# A helical minibinder against a gammaproteobacterial sulfotransferase family protein

The target is a sulfotransferase family protein from Gammaproteobacteria.

Target sequence: MKAPRKIFITGLPRTGTTSICQAMLDLGFKVAHTAYSAEARSCAEVIADTPIFCDFEVLSKQYPEAKFVHLTRDSALWLPSIKQLLNRMFKNVTRTDGGFNPTLKRCYQSVFSPLTRDNINSDQFLSSIYQQHYHAVLNCFKEQPNRLLVIDVAQPESFTQLLSFLAIDSAPISGFKQVNIGGKITYWNSIKHINKVDSNLK

Starting binder: MDLYEKANEKFNELLEIMREKGFSEKSIEKFIDEYEEKNDEVEYFYSEKGKKKKLEELLKYLKLMEKIIKSN

Co-folded model of the target and the binder:
Amino acid sequence: MKAPRKIFITGLPRTGTTSICQAMLDLGFKVAHTAYSAEARSCAEVIADTPIFCDFEVLSKQYPEAKFVHLTRDSALWLPSIKQLLNRMFKNVTRTDGGFNPTLKRCYQSVFSPLTRDNINSDQFLSSIYQQHYHAVLNCFKEQPNRLLVIDVAQPESFTQLLSFLAIDSAPISGFKQVNIGGKITYWNSIKHINKVDSNLK
Amino acid sequence: MDLYEKANEKFNELLEIMREKGFSEKSIEKFIDEYEEKNDEVEYFYSEKGKKKKLEELLKYLKLMEKIIKSN
Repeated sequence: MKAPRKIFITGLPRTGTTSICQAMLDLGFKVAHTAYSAEARSCAEVIADTPIFCDFEVLSKQYPEAKFVHLTRDSALWLPSIKQLLNRMFKNVTRTDGGFNPTLKRCYQSVFSPLTRDNINSDQFLSSIYQQHYHAVLNCFKEQPNRLLVIDVAQPESFTQLLSFLAIDSAPISGFKQVNIGGKITYWNSIKHINKVDSNLK
Repeated sequence: MDLYEKANEKFNELLEIMREKGFSEKSIEKFIDEYEEKNDEVEYFYSEKGKKKKLEELLKYLKLMEKIIKSN
């Protein structure tokens, strides 16, 4: 079996990682939305969210042939969404007696530092984190620009840019899938696909 | 159909019923927020035993909410 190609999605939480991961499943890739085990990282061809948005510099060196896709989002849409997420997750990210995966805790605490109730409700703090992260991603690939694509999944040209970047000539889909059709909300853990890779694969 | 799919289907069924019965936007947002918090625990808890327990709690929560939403 050939060694799997690697594509890392560096967007911060709430920048459309589920949408691009669904598209990558439909394009025939093995996809882990998050990856916590060595087996998941080895098996998946596409990995997003945790730990990618935190560890992209290290991963760029560990996988020198890997391509990176950075997701952006309009700040007017991202700010309320990330506040809602961080407030919801705060208890389980900050507790020391269990809760969320230690890798996830590390990534959130490192990137959204200092992780406090005041900061996660501050537009100024969150906007600063967004800009700092974006510039860190750009700087990471400034000497290797062909390894990085920057897209907003909401823009009409973004899917075509993704296909071109990945050198995909023919695709079974024409765009990113809308996740809220008819008022229904779909979450990654409810999606079934043969190429979906479990985050804790053993 | 596995339990993750069943939970999401029930959630969306109840969401649709709330909208049809004219529940306030505040009530709908509260239900969505509560579901998402519990779904995050199922998704992100570290241990498999913990994840299983959180999934059972999510399913129990949805049964309670079904009773409340349908009786309103």

Nothing here has been assayed: every structure and every effect on binding is a model's prediction.

## 1. Asp33Trp/Phe45Ile

In the starting binder, the first reference, Asp33 on helix 2 hydrogen-bonds to target Gln84, and loop residue Phe45 rests on target Gly99 and Phe100. Computed binding is essentially unchanged, and the reference stays. Trp33 lies across target Gln84, Asn87 and Arg88, while Ile45 keeps the same partners. Added packing may offset the lost hydrogen bond.

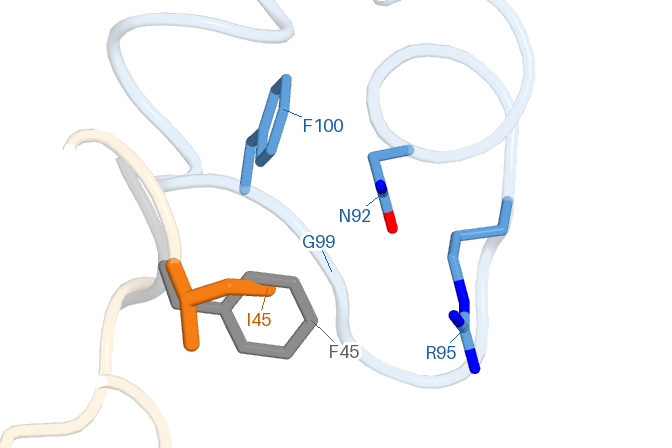
Phe45Ile beside target Asn92, Arg95, Gly99 and Phe100, with the old side chain gray, the new one orange and target residues blue. Only one of the repeated predictions is pictured each time, with dashes for its possible hydrogen bonds; a bond that most other predictions lack is treated as absent in the text.

## 2. Arg19Met/Tyr35Leu

Binder Arg19, on helix 1, hydrogen-bonds to the backbone of target Gly183; Tyr35, on helix 2, packs against target Tyr187. The variant scores far below the reference and is dropped. Met19 moves to target Ile181 and Gly182, and Leu35 still meets Tyr187. Methionine's side chain cannot donate the hydrogen bond and leucine offers no ring, so either could be responsible.

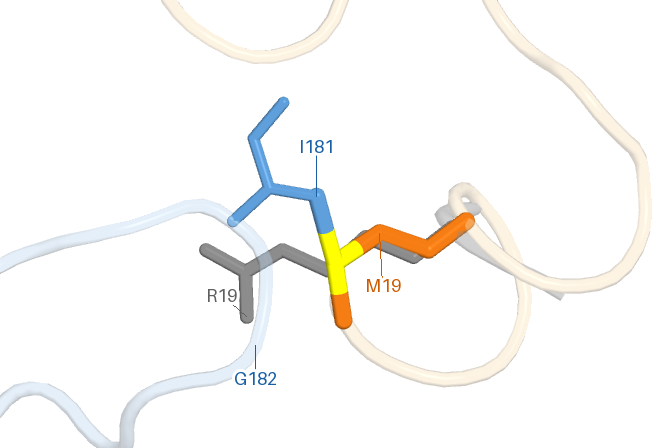
Arg19Met near target Ile181 and Gly182, with the old binder superposed on the new pose.

## 3. Tyr4Phe/Phe11Leu/Tyr44His

On helix 1, Tyr4 touches target Asn189, and Phe11 target Ile185 and Tyr187. Tyr44, ending helix 2, lies against target Met89, Phe100 and Leu104 and pairs its backbone with Asn101. The modelled interaction gets stronger, and this variant becomes the reference.

Phe4 retains its contact, and Leu11 keeps only Tyr187. His44 gives up Met89 but adds a hydrogen bond to target Tyr36. A compact ring that both packs and hydrogen-bonds plausibly suits this partly polar site, although no substitution can be credited alone.

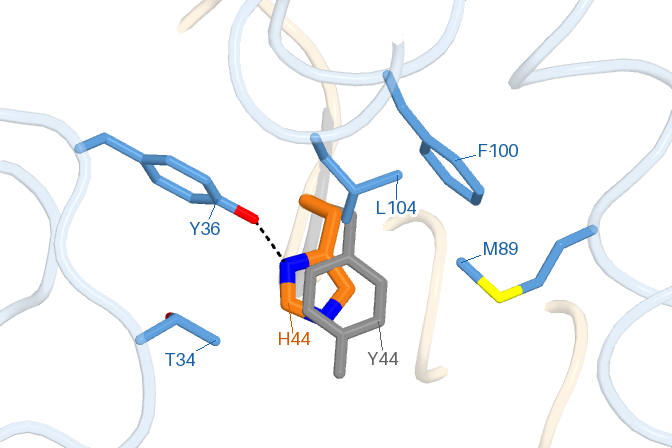
Tyr44His among target Thr34, Tyr36, Met89, Phe100 and Leu104.

## 4. Asn8Leu/Phe45Tyr

Asn8, on binder helix 1, hydrogen-bonds to target Ser190 and the backbone of Ile185 and Tyr187; Phe45 covers target Gly99. The pair is computed to be unfavorable and is not kept. Tyr45 remains on Gly99, while Leu8 merely packs against Tyr187 and Ser190. A bulky nonpolar group may fit poorly against polar backbone atoms.

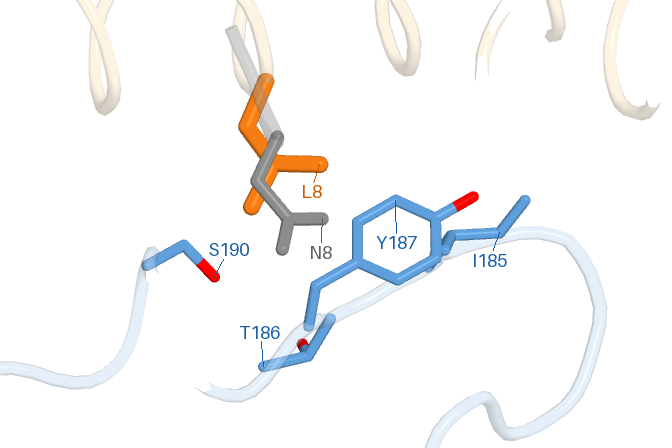
Asn8Leu beside target Ile185, Thr186, Tyr187 and Ser190.

## 5. Glu43Tyr/Phe45Ala

Glu43, late in helix 2, only grazes target Thr34 and Asn189, and Phe45 sits on target Gly99. Computed binding goes down, so the reference stands. Tyr43 reaches target Trp188, Asn189 and the backbone of His33, but Ala45 hardly meets the target, and binder Asp33 loses its salt bridge to target Arg88. These losses may outweigh the new contacts.

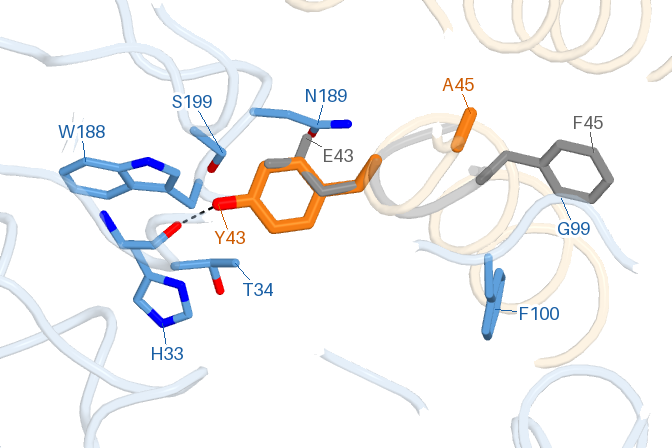
Glu43Tyr/Phe45Ala with target His33, Thr34, Gly99, Phe100, Trp188, Asn189 and Ser199.

## 6. Asp2Ser/Asp33Glu/Tyr46Ala

Near the binder's N-terminus, Asp2 forms a salt bridge with target Lys192. Asp33 engages target Gln84 and Arg88, and loop residue Tyr46 touches target Gly98 and bonds through its backbone to Gly99. The variant scores level with the reference and does not replace it. Ser2 has no lasting contact, Glu33 keeps the Gln84 hydrogen bond, and Ala46 keeps the backbone bond, which needs no ring.

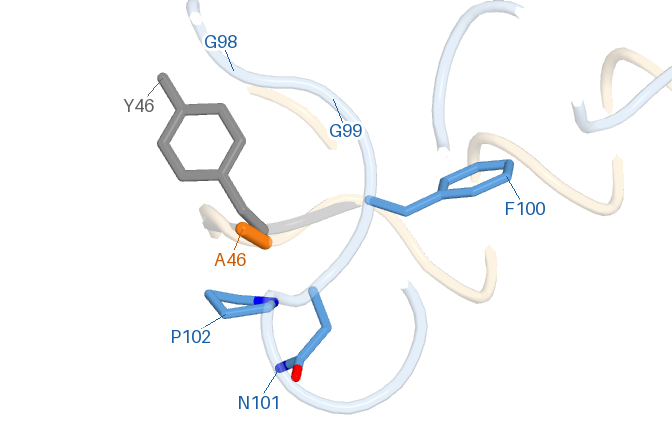
Tyr46Ala beside target Gly98, Gly99, Phe100, Asn101 and Pro102.

## 7. Glu5Asp/Asn12Gln/Glu41Pro

On helix 1, Glu5 leans on target Ser190 and Lys192, while Asn12 touches target Lys184 and hydrogen-bonds to the Ile185 backbone. Glu41, on helix 2, hydrogen-bonds to target Asn92. The calculation strongly disfavors the variant, which is discarded. No reliable binding pose emerges, so its contacts are unknown. Proline lacks the amide hydrogen a helix needs and is a natural suspect, though the altered side-chain lengths may also matter.

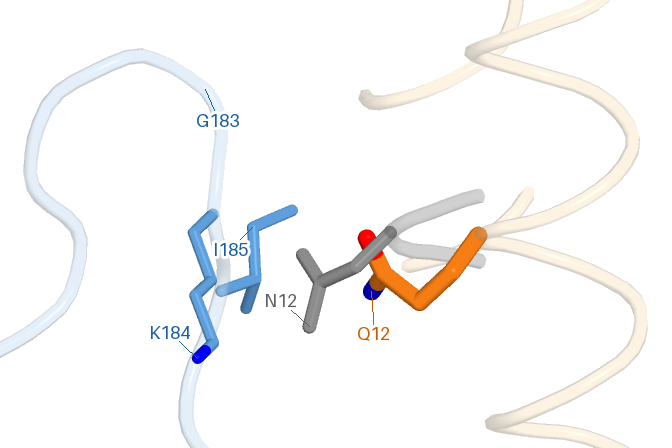
Asn12Gln with target Gly183, Lys184 and Ile185.

## 8. Asn39Met/His44Ser

Asn39, on helix 2, hydrogen-bonds to target Asn189, and His44 engages target Tyr36, Phe100, Asn101 and Leu104. The modelled interaction gets much weaker, and neither substitution is retained. Met39 only brushes Asn189; Ser44 touches target Gly99 and Phe100. The hydrogen bonds at both positions disappear, and serine is probably too small to fill the ring's place.

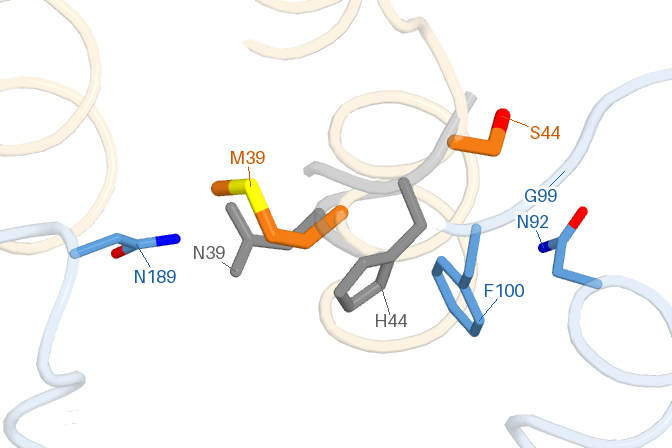
His44Ser/Asn39Met near target Asn92, Gly99, Phe100 and Asn189, with the old binder superposed on the new pose.

## 9. Arg19Gln/Glu41Ile/His44Ile

Binder Arg19 bonds to the backbone of target Gly183, Glu41 to target Asn92, and His44 to target Tyr36 and Asn101. This variant scores below the reference and is set aside. The binder shifts: Gln19 bonds to the backbone of target Gly182, Ile41 meets target Tyr187, and Ile44 finds no stable partner. Removing polar anchors from helix 2 may let it slide.

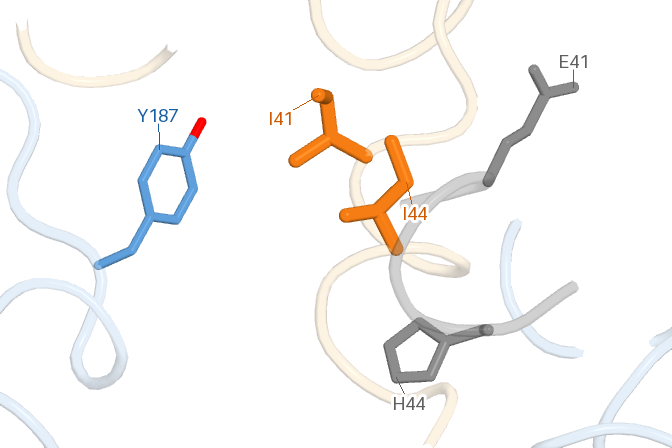
His44Ile/Glu41Ile with target Tyr187, the old binder overlaid on the new pose.

## 10. Phe4Tyr/Asn8Ser

Binder Phe4 rests on target Asn189, and Asn8 hydrogen-bonds to target Ile185, Tyr187 and Ser190. Computed binding barely moves, and the reference is kept. Tyr4 packs as before, while Ser8 only skims Ile185 and Ser190. The asparagine's hydrogen bonds thus appear dispensable here, suggesting that leucine's bulk, or the accompanying Phe45Tyr, caused the loss in variant 4.

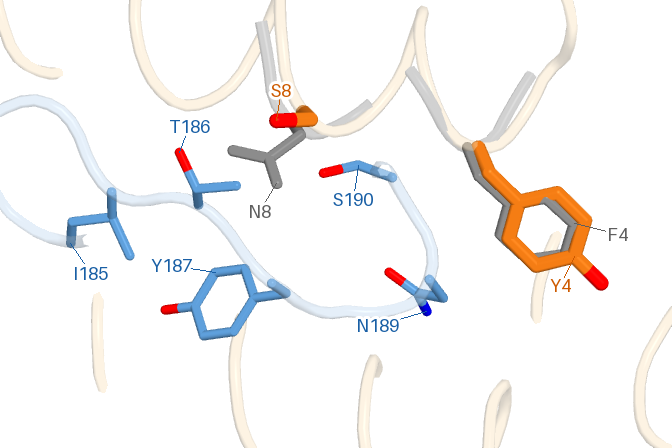
Asn8Ser/Phe4Tyr beside target Ile185, Thr186, Tyr187, Asn189 and Ser190.

## 11. Glu5Ala/Asn39Leu/Glu43Gly

Binder Glu5 contacts target Ser190 and Lys192, Asn39 hydrogen-bonds to target Asn189, and Glu43 lightly touches target Thr34 and Asn189. The combination is computed to be highly unfavorable and is dropped. The binder is displaced, with Ala5 off the target, Leu39 merely packing on Asn189, and Gly43 grazing target Tyr36 and Asn200. Lost anchoring on both helices, perhaps compounded by glycine's flexibility, could explain this.

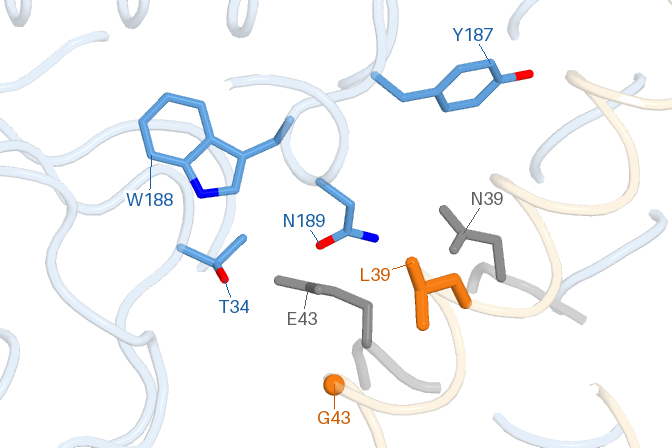
Asn39Leu/Glu43Gly near target Thr34, Tyr187, Trp188 and Asn189.

## 12. Phe4Asp/Tyr46Val/Glu48Gln

Binder Phe4 packs against target Asn189, Tyr46 lies along target Gly98 and Gly99, and Glu48, on helix 3, brushes target Asn200. The calculation shows no clear preference, leaving the reference in place. Asp4 and Gln48 make only glancing contacts. Val46 preserves the backbone bond to Gly99 and touches target Asn101 and Pro102. All three positions seem tolerant.

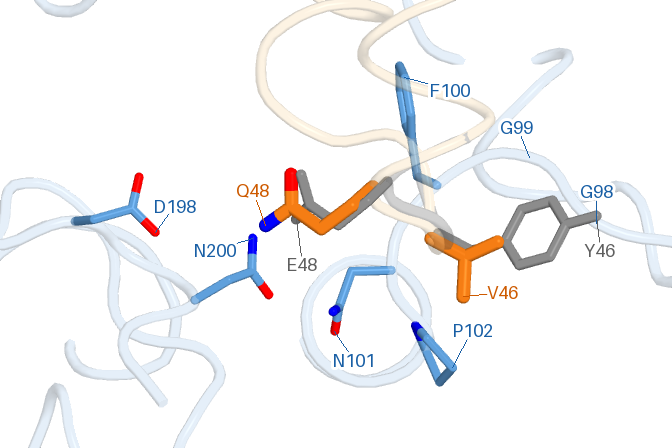
Tyr46Val/Glu48Gln with target Gly98, Gly99, Phe100, Asn101, Pro102, Asp198 and Asn200.

## 13. Asn12Pro/His44Arg

Binder Asn12 bonds to the backbone of target Ile185, and His44 bonds to target Tyr36 while packing on Phe100 and Leu104. Computed binding goes down sharply, and the variant is rejected. Pro12 loses touch with the target, and binder Asn8 loses its bonds to the target backbone. Arg44 adds packing on target Met89 but lacks the Tyr36 bond. Proline probably distorts helix 1, and a charge may sit badly among the hydrophobic residues around position 44.

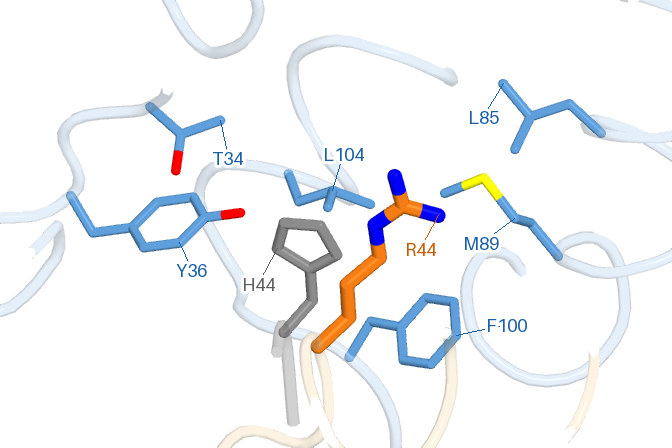
His44Arg among target Thr34, Tyr36, Leu85, Met89, Phe100 and Leu104.

## 14. Ile32Val/Tyr35Ile/Glu48Gly

On helix 2, Ile32 packs against target Ile185 and Tyr35 against target Tyr187; Glu48 barely reaches target Asn200. The modelled interaction gets weaker, so the reference holds. Val32 and Ile35 keep the same partners, and Gly48 has none. The contacts offer little explanation, though smaller side chains may pack less snugly.

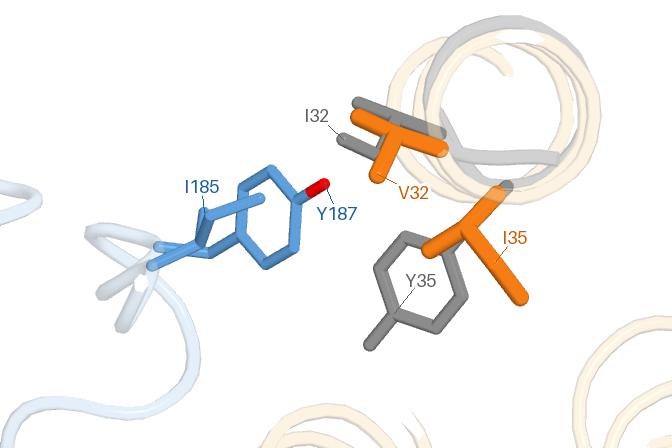
Ile32Val/Tyr35Ile beside target Ile185 and Tyr187.

## 15. Arg19Lys/Glu43Gln

Binder Arg19 hydrogen-bonds to the backbone of target Gly183, and Glu43 skims target Thr34 and Asn189. The variant scores about the same as the reference and is not adopted. Gln43 settles against Asn189, while Lys19 only grazes target Gly182 and Gly183. The hydrogen bond is therefore apparently not essential; a long, positive side chain may be enough.

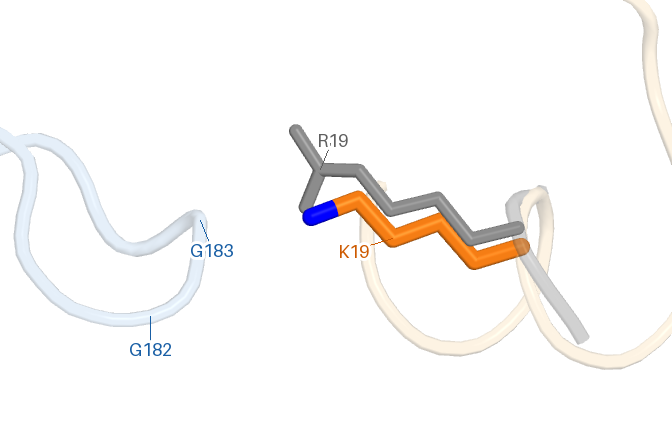
Arg19Lys near target Gly182 and Gly183.

## 16. Asp2Glu/Tyr35Ile

Binder Asp2 pairs with target Lys192, and Tyr35 packs against target Tyr187. The pair is heavily disfavored by the calculation and goes no further. Glu2 makes no persistent contact, Ile35 turns to target Ile185, and binder Asn8 loses its bonds to target Tyr187 and Ser190. Since variant 6 tolerates losing the Lys192 salt bridge, the missing ring at position 35 is the likelier cause.

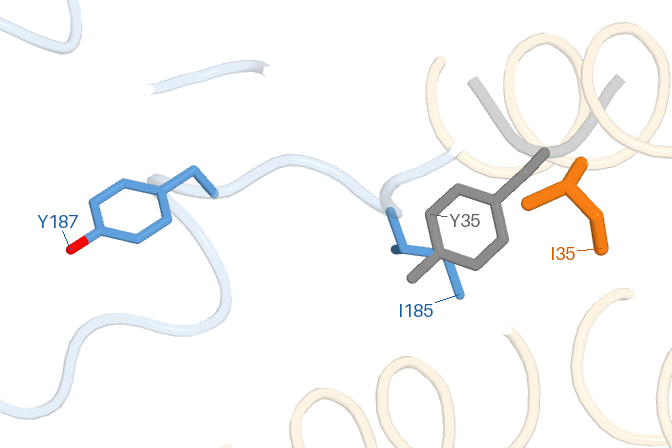
Tyr35Ile with target Ile185 and Tyr187.

## 17. Asp2Ser/Asp40Glu

Binder Asp2 forms a salt bridge with target Lys192, and Asp40, on helix 2, forms one with target Arg88. The pair is computed to be favorable, and the variant becomes the reference.

Ser2 makes no regular contact. Glu40 keeps the salt bridge, and binder Asp33 leaves target Gln84 to pack against Arg88. Glutamate's longer reach and greater helix propensity may help. Asp2Ser also appears in the neutral variant 6, which points toward Glu40 without isolating it.

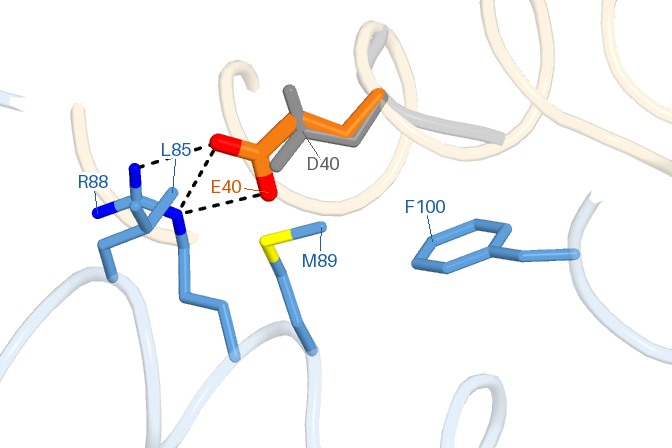
Asp40Glu among target Leu85, Arg88, Met89 and Phe100.

## 18. Glu5Tyr/Asn12Val/Glu40Met

Binder Glu5 lies on target Ser190 and Lys192, Asn12 bonds to the backbone of target Ile185, and Glu40 pairs with target Arg88. The variant scores far below the reference and is discarded. Tyr5 keeps the same neighbors, Val12 scarcely touches Ile185, and Met40 packs against target Leu85, Met89 and Phe100. Binder Arg19 also leaves target Gly183. Hydrophobic packing apparently fails to repay the lost salt bridge and hydrogen bonds.

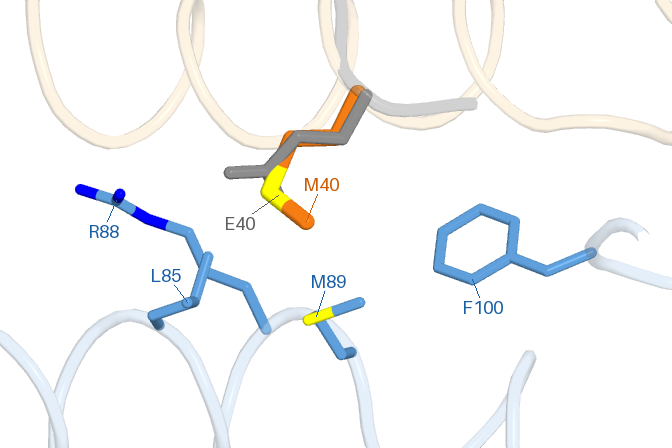
Glu40Met among target Leu85, Arg88, Met89 and Phe100.

## What the predictions favor

The best design is variant 17, carrying Asp2Ser/Tyr4Phe/Phe11Leu/Asp40Glu/Tyr44His. It scores far above the starting binder, and its interface is predicted with confidence.

Final binder: MSLFEKANEKLNELLEIMREKGFSEKSIEKFIDEYEEKNEEVEHFYSEKGKKKKLEELLKYLKLMEKIIKSN

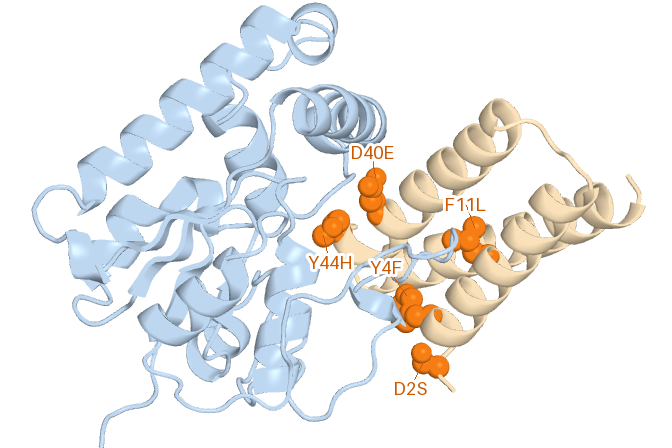
The final complex, with the target pale blue, the binder pale orange and side chains that differ from the start as orange spheres.

Because substitutions always come in groups, preferences at single positions are inferences. Along the target loop from Gly183 to Lys192, the predictions favor binder Glu5, a small polar residue at position 8, Asn12 and a positive side chain at 19. Helix 2 adds Ile32 against target Ile185, an aromatic ring at 35 against target Tyr187, and Asn39 bonded to target Asn189.

Around target Arg88 they favor acidic side chains, with binder Asp33, Glu36 and Glu40 forming salt bridges and Glu41 bonding to nearby target Asn92. Histidine at 44 combines packing on target Phe100 and Leu104 with a hydrogen bond to target Tyr36. Position 45 appears to suit a sizable nonpolar residue, while 46 contributes mainly its backbone.

Binder positions 2, 4, 33 and 46 tolerate considerable change. The predictions argue against proline or glycine in the helices, losing the rings at 35 and 44, and trading the polar residues at 12, 39, 40 and 41 for hydrophobic ones.